User: The target is a serine/threonine protein kinase from Mycobacteriaceae, possibly just one domain of it, and the binder is a 68-residue minibinder.

Target sequence: MALPGAAATPPTVPTDSQGYVESPARCGPGQSAVVLGRTALSLVAICGDGRGHYEYRGIRLSDRAVLVLPARKMANGCFGASSDAVDYTVSERKLLLSTGLRVLRDETMTEFLDYRVAAPVTKLSADDHVR

Starting binder: MSEYEAVLKAVETVKEGLKNGKLQEGLKKAKKILAKRPEARAKIDIAVAISQDGDLEELLEEILEEYQ

Predicted structure:
């Protein structure tokens, strides 16, 4: 019995420490994923090399076009990337494309994975206090 | 090379990259062609950023029309 459209949302792309497993948005050699995001129109990754260099990788879902840009960490924990006239801002809530003060596209994140946020260490952890 | 000729060559380069699944490479080449023409580079850059559902070629043709 097939259940076409049974999922309320499209299937997510599998991920590992380098981000999307089978996708042009997967981080490159020497990089690991920092944040991953999905909107209705886009799949995005911020990749880092552990030395303060970041890279934006974006895919347009309709035609799988790929854009790779240098990225920078912003003070509020978001990431920015720029391509001549267009600024890309990646946040937990949005992928925002703007030119100067004008918003070109405002895409809501439907999935966001932040590799910087570790699960809280529980009292059951190895340091536990046994004393 | 005239401004129109430079924009035409750049647009053709982006279209070829799009067709071959190498849009990023096409953009890189087009930006070199337009190295001294920041307004034209910006127009192409914005068109790529906002395009959806296969309309990039139409957007690029609209840009080219501005320079003829």
């Amino acid at each position: 019995m097939a259940l076409p459209g049974a999922a309320a949302t499209p299937p997510t792309v599998p991920t590992d420490s380098q981000g999307y497993v089978e996708s042009p948005a997967r981080c490159g050699p020497g990089q690991s994923a920092v944040v991953l995001g999905r909107t209705a129109l886009s799949l995005v990754a911020i990749c880092g090399d552990g030395r303060g260099h970041y890279e934006y990788r974006g895919i347009r879902l309709s035609d799988r076009a790929v854009l790779v840009l240098p990225a920078r960490k912003m003070a509020n924990g978001c990431f920015g990337a720029s391509s001549d006239a267009v600024d890309y801002t990646v946040s937990e809530r949005k992928l925002l494309l703007s030119t100067g003060l004008r918003v070109l596209r405002d895409e809501t994140m439907t999935e966001f994975l932040d590799y910087r946020v570790a699960a809280p260490v529980t009292k059951l952890s190895a340091d536990d206090h046994v004393r | 090379m005239s401004e129109y000729e430079a924009v035409l060559k750049a647009v053709e380069t982006v279209k070829e990259g799009l067709k071959n699944g190498k849009l990023q490479e096409g953009l890189k080449k087009a930006k070199k062609i337009l190295a001294k023409r920041p307004e034209a580079r910006a127009k192409i850059d914005i068109a790529v950023a906002i395009s959806q559902d296969g309309d990039l070629e139409e957007l690029l043709e609209e840009i080219l029309e501005e320079y003829q």

What does the site look like?

Advisor: It is a patch of strands and loops. The target offers hydrophobic side chains such as Leu67, Val86 and Leu104, positive charges at Arg60 and Arg105, and negative ones at Asp63 and Asp84. All structures and binding outcomes here are computed predictions, not measurements.

User: What does Arg41Ala/Ser51Leu do to the starting binder?

Advisor: It is expected to reduce affinity, so the start remains the incumbent. Binder Arg41, in helix 3, forms a salt bridge with target Asp84, and loop residue Ser51 hydrogen-bonds to target Arg60. Neither new side chain can make such bonds, but the mutant has no reliable placement, and either substitution could be responsible.

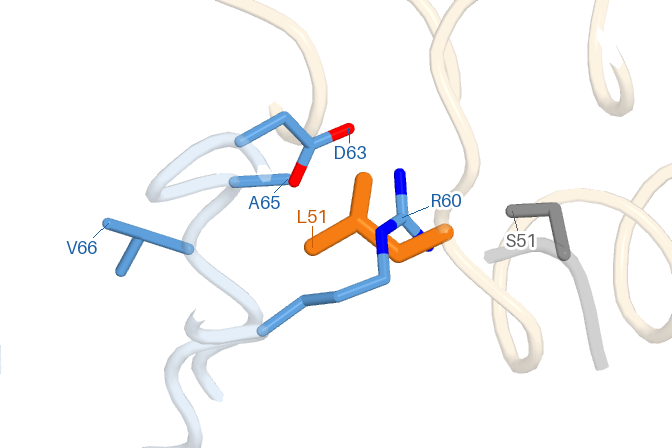
Ser51Leu, overlaid on the earlier pose near target Arg60 and Asp63, with the old side chain gray, the new one orange and target residues blue. The close-ups each come from a single predicted structure, whose polar contacts are dashed; the discussion ignores those that don't recur across predictions.

User: What about Leu18His/Ser51Asp?

Advisor: This pair is expected to enhance affinity and becomes the incumbent. In binder helix 1, Leu18 only grazes target Asp63, whereas His18 hydrogen-bonds to it. Binder Asp51 rests against target Arg60 and forms a salt bridge that serine cannot. Both substitutions seem suited to this charged patch, though their contributions are not separated here.

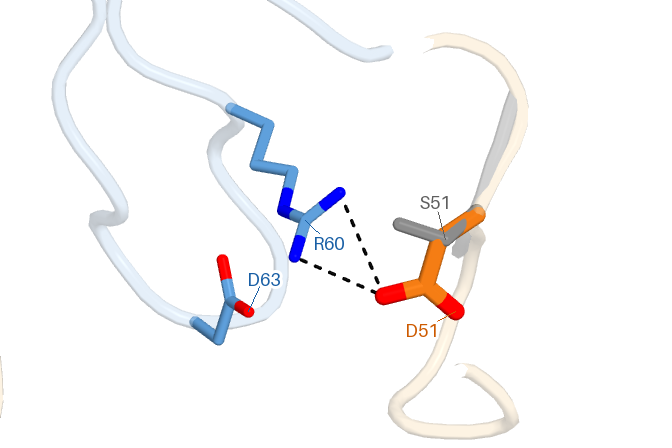
Ser51Asp beside target Arg60 and Asp63.

User: How does Gln24Asp/Arg41Ile fare?

Advisor: It is expected to hurt badly. In the incumbent, Gln24 of helix 2 lies against target Leu67 and Val68 and hydrogen-bonds to the latter's backbone, while Arg41 pairs with target Asp84. The mutant cannot be placed with confidence, perhaps because it gives up both an amide donor and a positive charge.

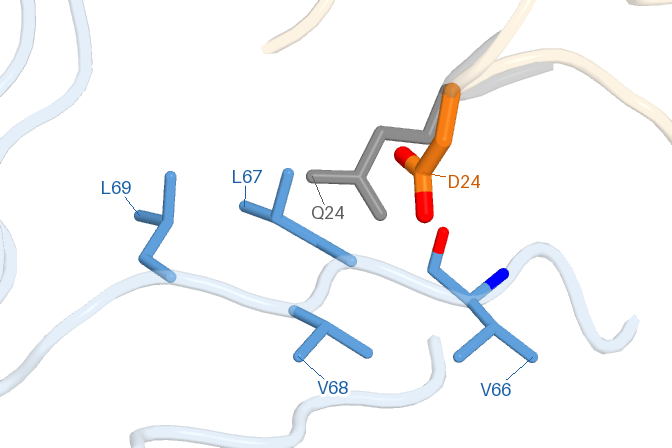
Gln24Asp, overlaid on the earlier pose near target Leu67 and Val68.

User: And Ala49Leu/Gln52Glu?

Advisor: Affinity is expected to fall sharply. Binder Ala49 sits against target Val86 and makes a backbone hydrogen bond with target Arg105, while binder Gln52 only brushes target Leu41 and Arg105. No dependable complex emerges. Leucine may be too bulky for alanine's place, although the pair alone cannot establish that.

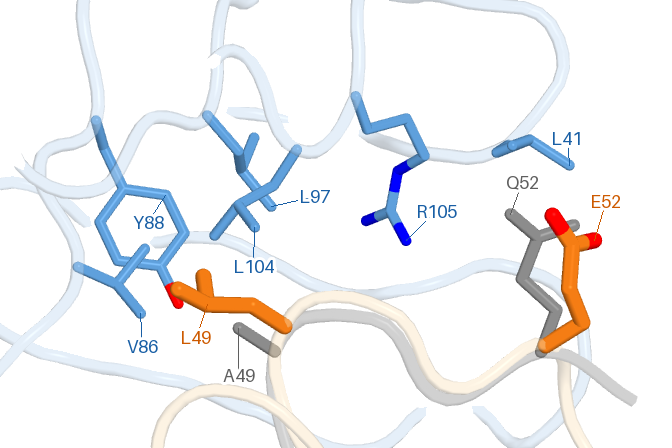
Ala49Leu/Gln52Glu, overlaid on the earlier pose near target Leu41, Val86 and Arg105.

User: What happens with Asp45Leu/Val48Tyr?

Advisor: This mutant is expected to reduce affinity greatly, and its position on the target is uncertain. Binder Asp45 hydrogen-bonds to target Ser83 and the backbone of Asp84, Ala85 and Val86, while binder Val48 has a backbone hydrogen bond with target Arg60. Leucine cannot reproduce the carboxylate's network, and tyrosine might add crowding.

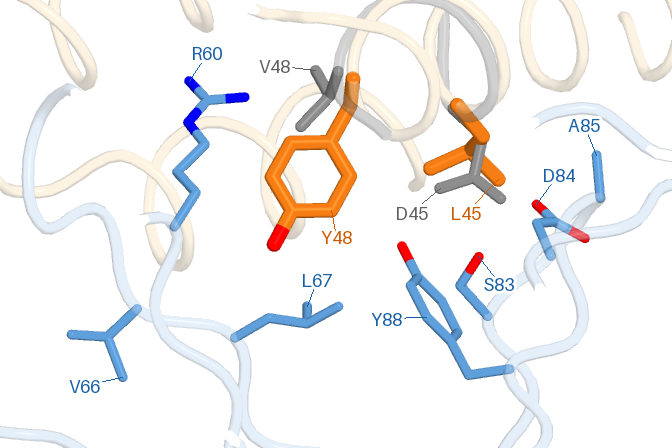
Asp45Leu/Val48Tyr, overlaid on the earlier pose near target Arg60, Ser83, Asp84 and Ala85.

User: What is the prediction for Arg41His/Asp45Met?

Advisor: It is expected to hurt severely, with no convincing docked arrangement. Both original binder residues hold the target loop around Asp84. Histidine is shorter than arginine and mostly neutral, and methionine lacks aspartate's hydrogen-bonding oxygens, so either could loosen that hold.

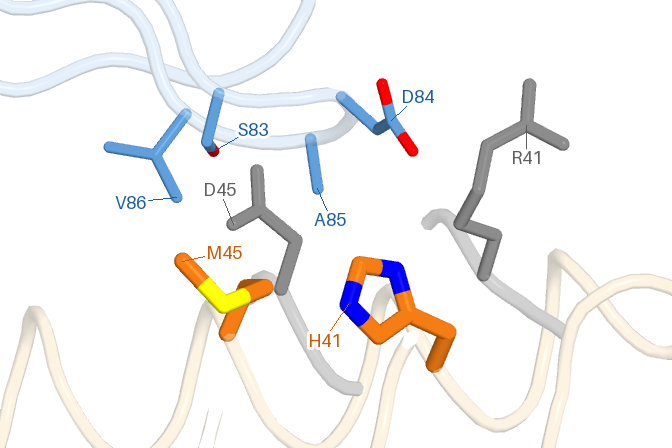
Arg41His/Asp45Met beside target Ser83, Asp84, Ala85 and Val86.

User: What does Gln24Val do?

Advisor: Predicted affinity is about unchanged, and the incumbent stays. Binder Val24 only skims target Val66 and Leu67, giving up glutamine's closer packing and its bond to the target Val68 backbone. That hydrogen bond therefore appears dispensable.

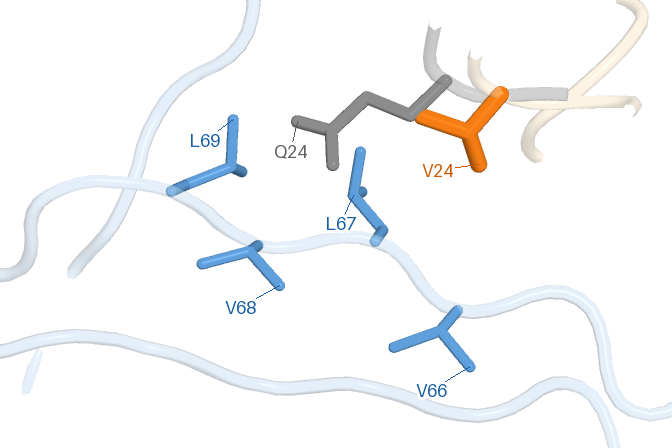
Gln24Val beside target Val66, Leu67 and Val68.

User: How about Asp51His?

Advisor: A large drop in affinity is expected. The binder loses the carboxylate that pairs with target Arg60, and the mutant has no trustworthy pose. The lost charge could matter, but so could the difficulty of fitting a bulkier ring beside that arginine.

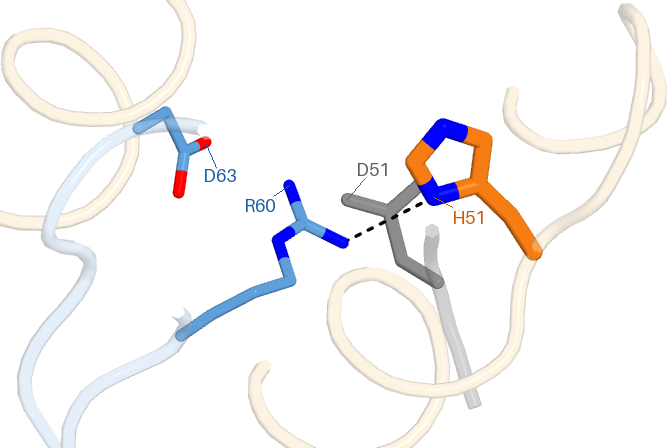
Asp51His beside target Arg60 and Asp63.

User: And Arg41Met?

Advisor: On its own, this substitution is expected to hurt greatly, leaving the binding mode unresolved. Binder Arg41 both leans on target Asp84 and forms a salt bridge with it. Methionine keeps a long, flexible chain but has no charge, which suggests that the charged tip is what counts.

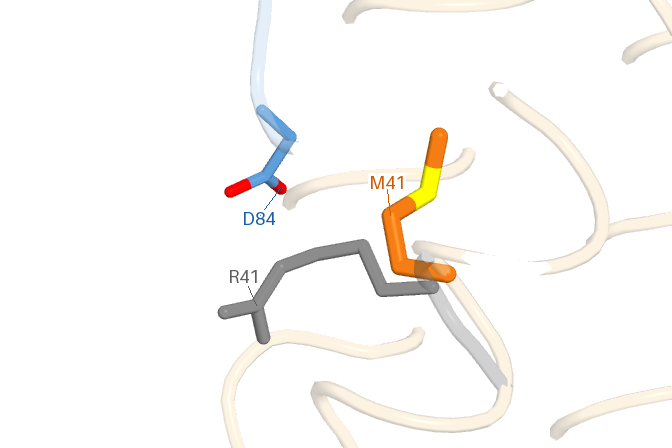
Arg41Met, overlaid on the earlier pose near target Asp84.

User: What comes of His18Phe?

Advisor: It is expected to reduce affinity. Binder His18 hydrogen-bonds to target Asp63, whereas Phe18 makes only glancing contact with target Arg60 and Asp63. A ring alone seems insufficient: like the original leucine, phenylalanine has no side-chain donor to offer the carboxylate.

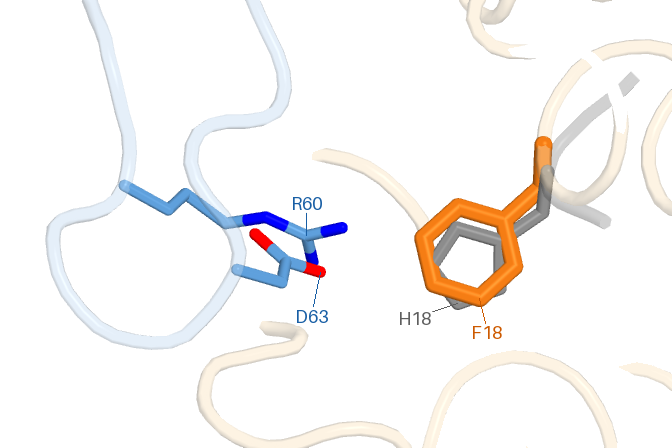
His18Phe beside target Arg60 and Asp63.

User: What about Gln24Asp by itself?

Advisor: It is expected to hurt badly even with binder Arg41 intact, and no reliable pose replaces glutamine's contacts with target Leu67 and Val68. Since valine is tolerated, losing the hydrogen bond is an unlikely explanation. More plausibly, a negative charge is unwelcome beside hydrophobic side chains and backbone carbonyls.

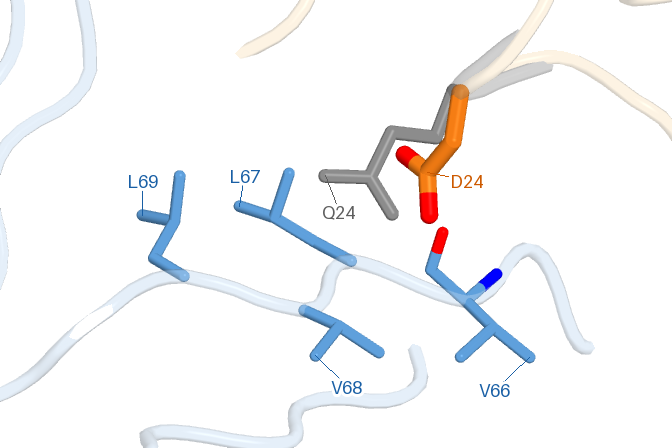
Gln24Asp, overlaid on the earlier pose near target Val66, Leu67, Val68 and Leu69.

User: How does Leu23Phe fare?

Advisor: It is expected to help, and it joins His18 and Asp51 in the incumbent. Both side chains, in binder helix 2, rest on target Ala65. Elsewhere, binder Asp45 gains packing with target Ser83, binder Ile46 loses it with target Thr99, and a backbone hydrogen bond with target Arg105 shifts from binder Ile50 to Asp51. The larger ring may subtly reseat the binder.

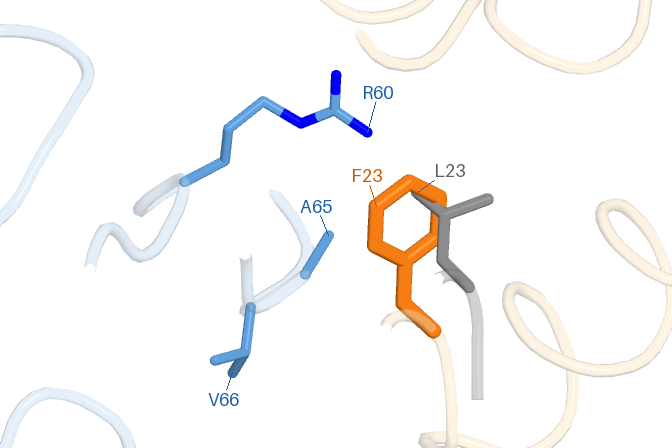
Leu23Phe beside target Arg60, Ala65 and Val66.

User: What does Lys31Ser do?

Advisor: It is expected to reduce affinity steeply. From binder helix 2, Lys31 hydrogen-bonds to target Ser83 and lies against target Asp84 in a salt bridge. The mutant cannot be positioned reliably, probably because serine has neither the reach nor the charge for that role.

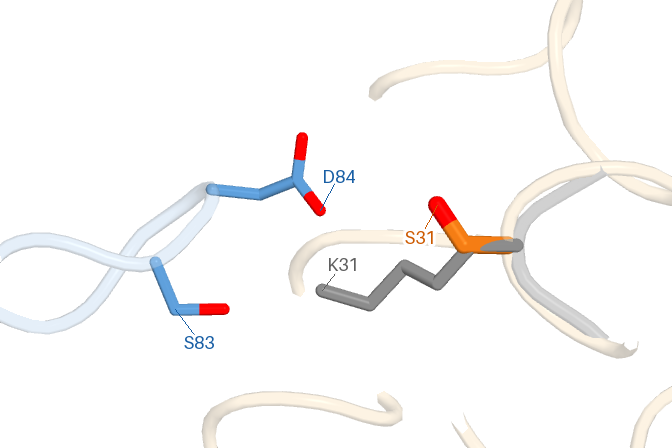
Lys31Ser, overlaid on the earlier pose near target Ser83 and Asp84.

User: And Gln24Asn?

Advisor: This substitution is expected to enhance affinity and is carried into the incumbent. Binder Asn24 keeps the packing against target Leu67 and Val68 and the bond to the Val68 backbone. Binder Lys28 now bonds to that backbone too, while binder Asp45 loses its packing with target Asp84. The shorter neutral amide may let helix 2 settle closer to the strand.

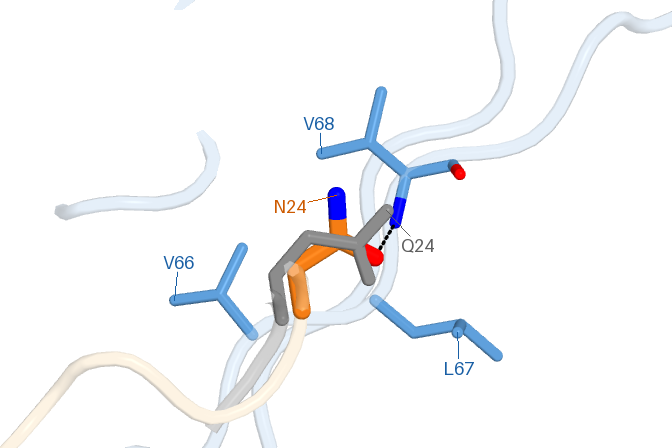
Gln24Asn beside target Val66, Leu67 and Val68.

User: What happens with Gln52Glu alone?

Advisor: It is expected neither to help nor to hurt, so the binder keeps Gln52. Glutamine contacts target Arg105, and glutamate adds target Leu41 without forming a salt bridge to the arginine. This tolerance points toward Ala49Leu as the trouble in the earlier pair, though the background has since changed.

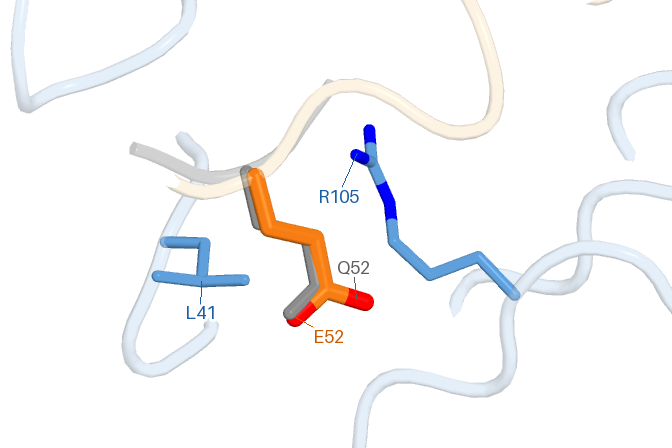
Gln52Glu beside target Leu41 and Arg105.

User: How about Lys36Asn/Asp51Ser?

Advisor: Expected affinity stays about level, and the incumbent stands. Binder loop position 36 has no consistent target contact either way. Binder Ser51 keeps the backbone hydrogen bond with target Arg105 but loses both bonds to target Arg60, and binder Lys28 lets go of target Val68. Removing aspartate's repulsion with target Asp63 may offset these losses.

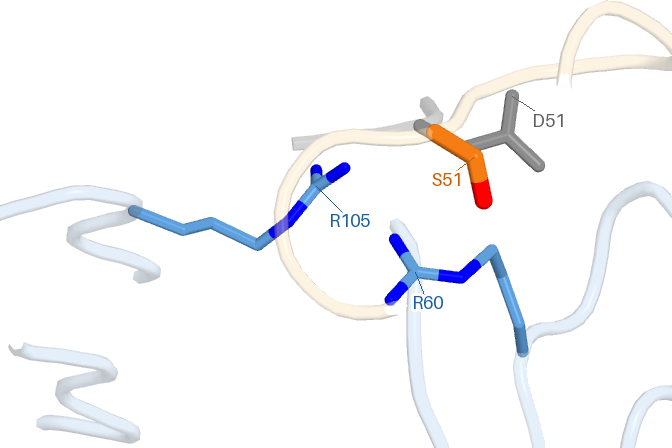
Asp51Ser beside target Arg60 and Arg105.

User: And Ala6Glu/Asp51Ser?

Advisor: Again, no real change in affinity is expected, and neither substitution is kept. Position 6, in binder helix 1, makes no lasting contact, and Ser51 again sheds both the attraction to target Arg60 and the repulsion from target Asp63. The salt bridge thus looks optional, and histidine's poor showing at 51 more likely reflects its size or shape.

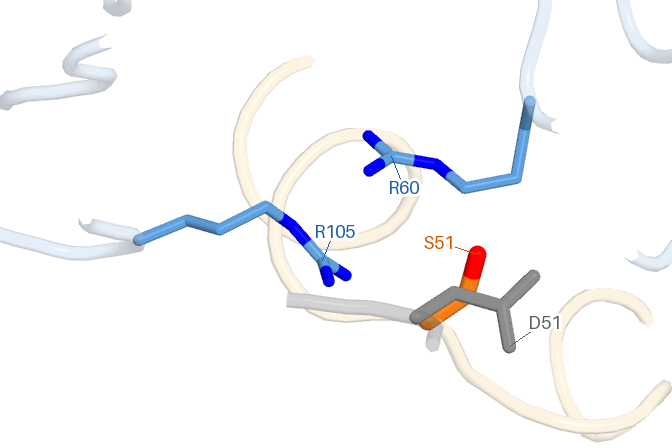
Asp51Ser with target Arg60 and Arg105.

User: What does Phe23Leu do?

Advisor: Restoring leucine is expected to hurt greatly. Either residue touches target Ala65, but with leucine, binder Lys28 loses its bond to the target Val68 backbone, while binder Asp45 gains contacts with target Asp84 and Val86. These shifts do not readily explain so large an effect, although its direction agrees with the earlier preference for phenylalanine.

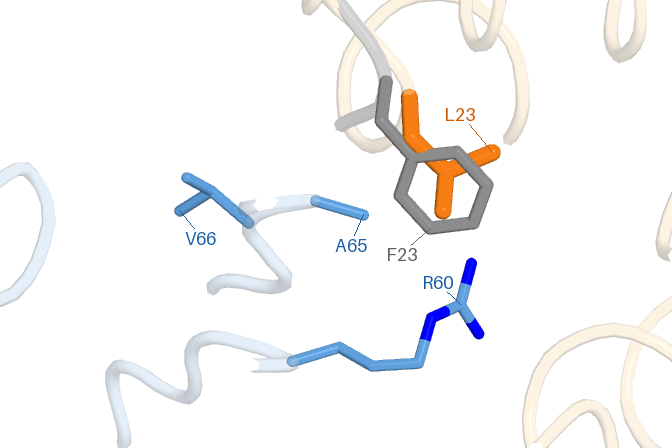
Phe23Leu beside target Arg60, Ala65 and Val66.

User: Which design comes out best overall?

Advisor: The one carrying Leu18His/Leu23Phe/Gln24Asn/Ser51Asp. It is expected to bind far better than the start, and its interface is predicted with confidence.

Final binder: MSEYEAVLKAVETVKEGHKNGKFNEGLKKAKKILAKRPEARAKIDIAVAIDQDGDLEELLEEILEEYQ

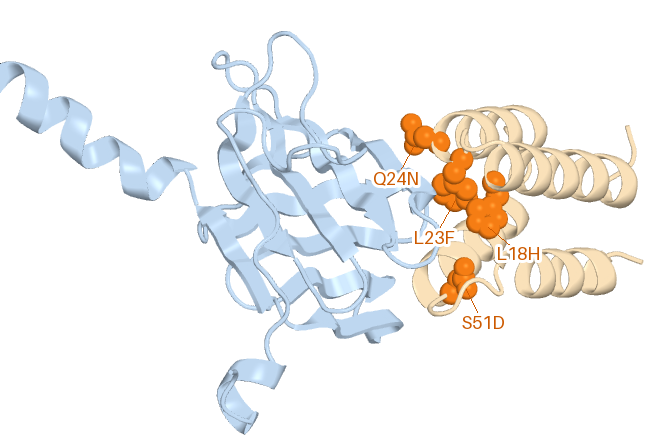
The whole final complex, with the target pale blue, the binder pale orange and side chains that differ from the start as orange spheres.

User: So what does this target want from a binder?

Advisor: The predictions favor a polar grip on the target loop around Asp84, with long positive side chains at binder positions 31 and 41. Binder Asp45 appears to complete that grip by bonding to the target backbone, although it is only ever changed in pairs.

Along the target stretch from Asp63 to Val68, they favor a hydrogen-bonding histidine at binder position 18, phenylalanine over leucine at 23, and a neutral residue at 24, preferably asparagine. Binder Ile46 and Ile50 cover target Leu104 but are untested, and small Ala49 fits against target Val86. Binder position 51 accepts aspartate or serine, and 52 glutamine or glutamate.

The predictions argue against removing the binder's charge at 31 or 41, or placing aspartate at 24, phenylalanine at 18 or histidine at 51. Less certainly, they also disfavor hydrophobic replacements at 45 and extra bulk at 49.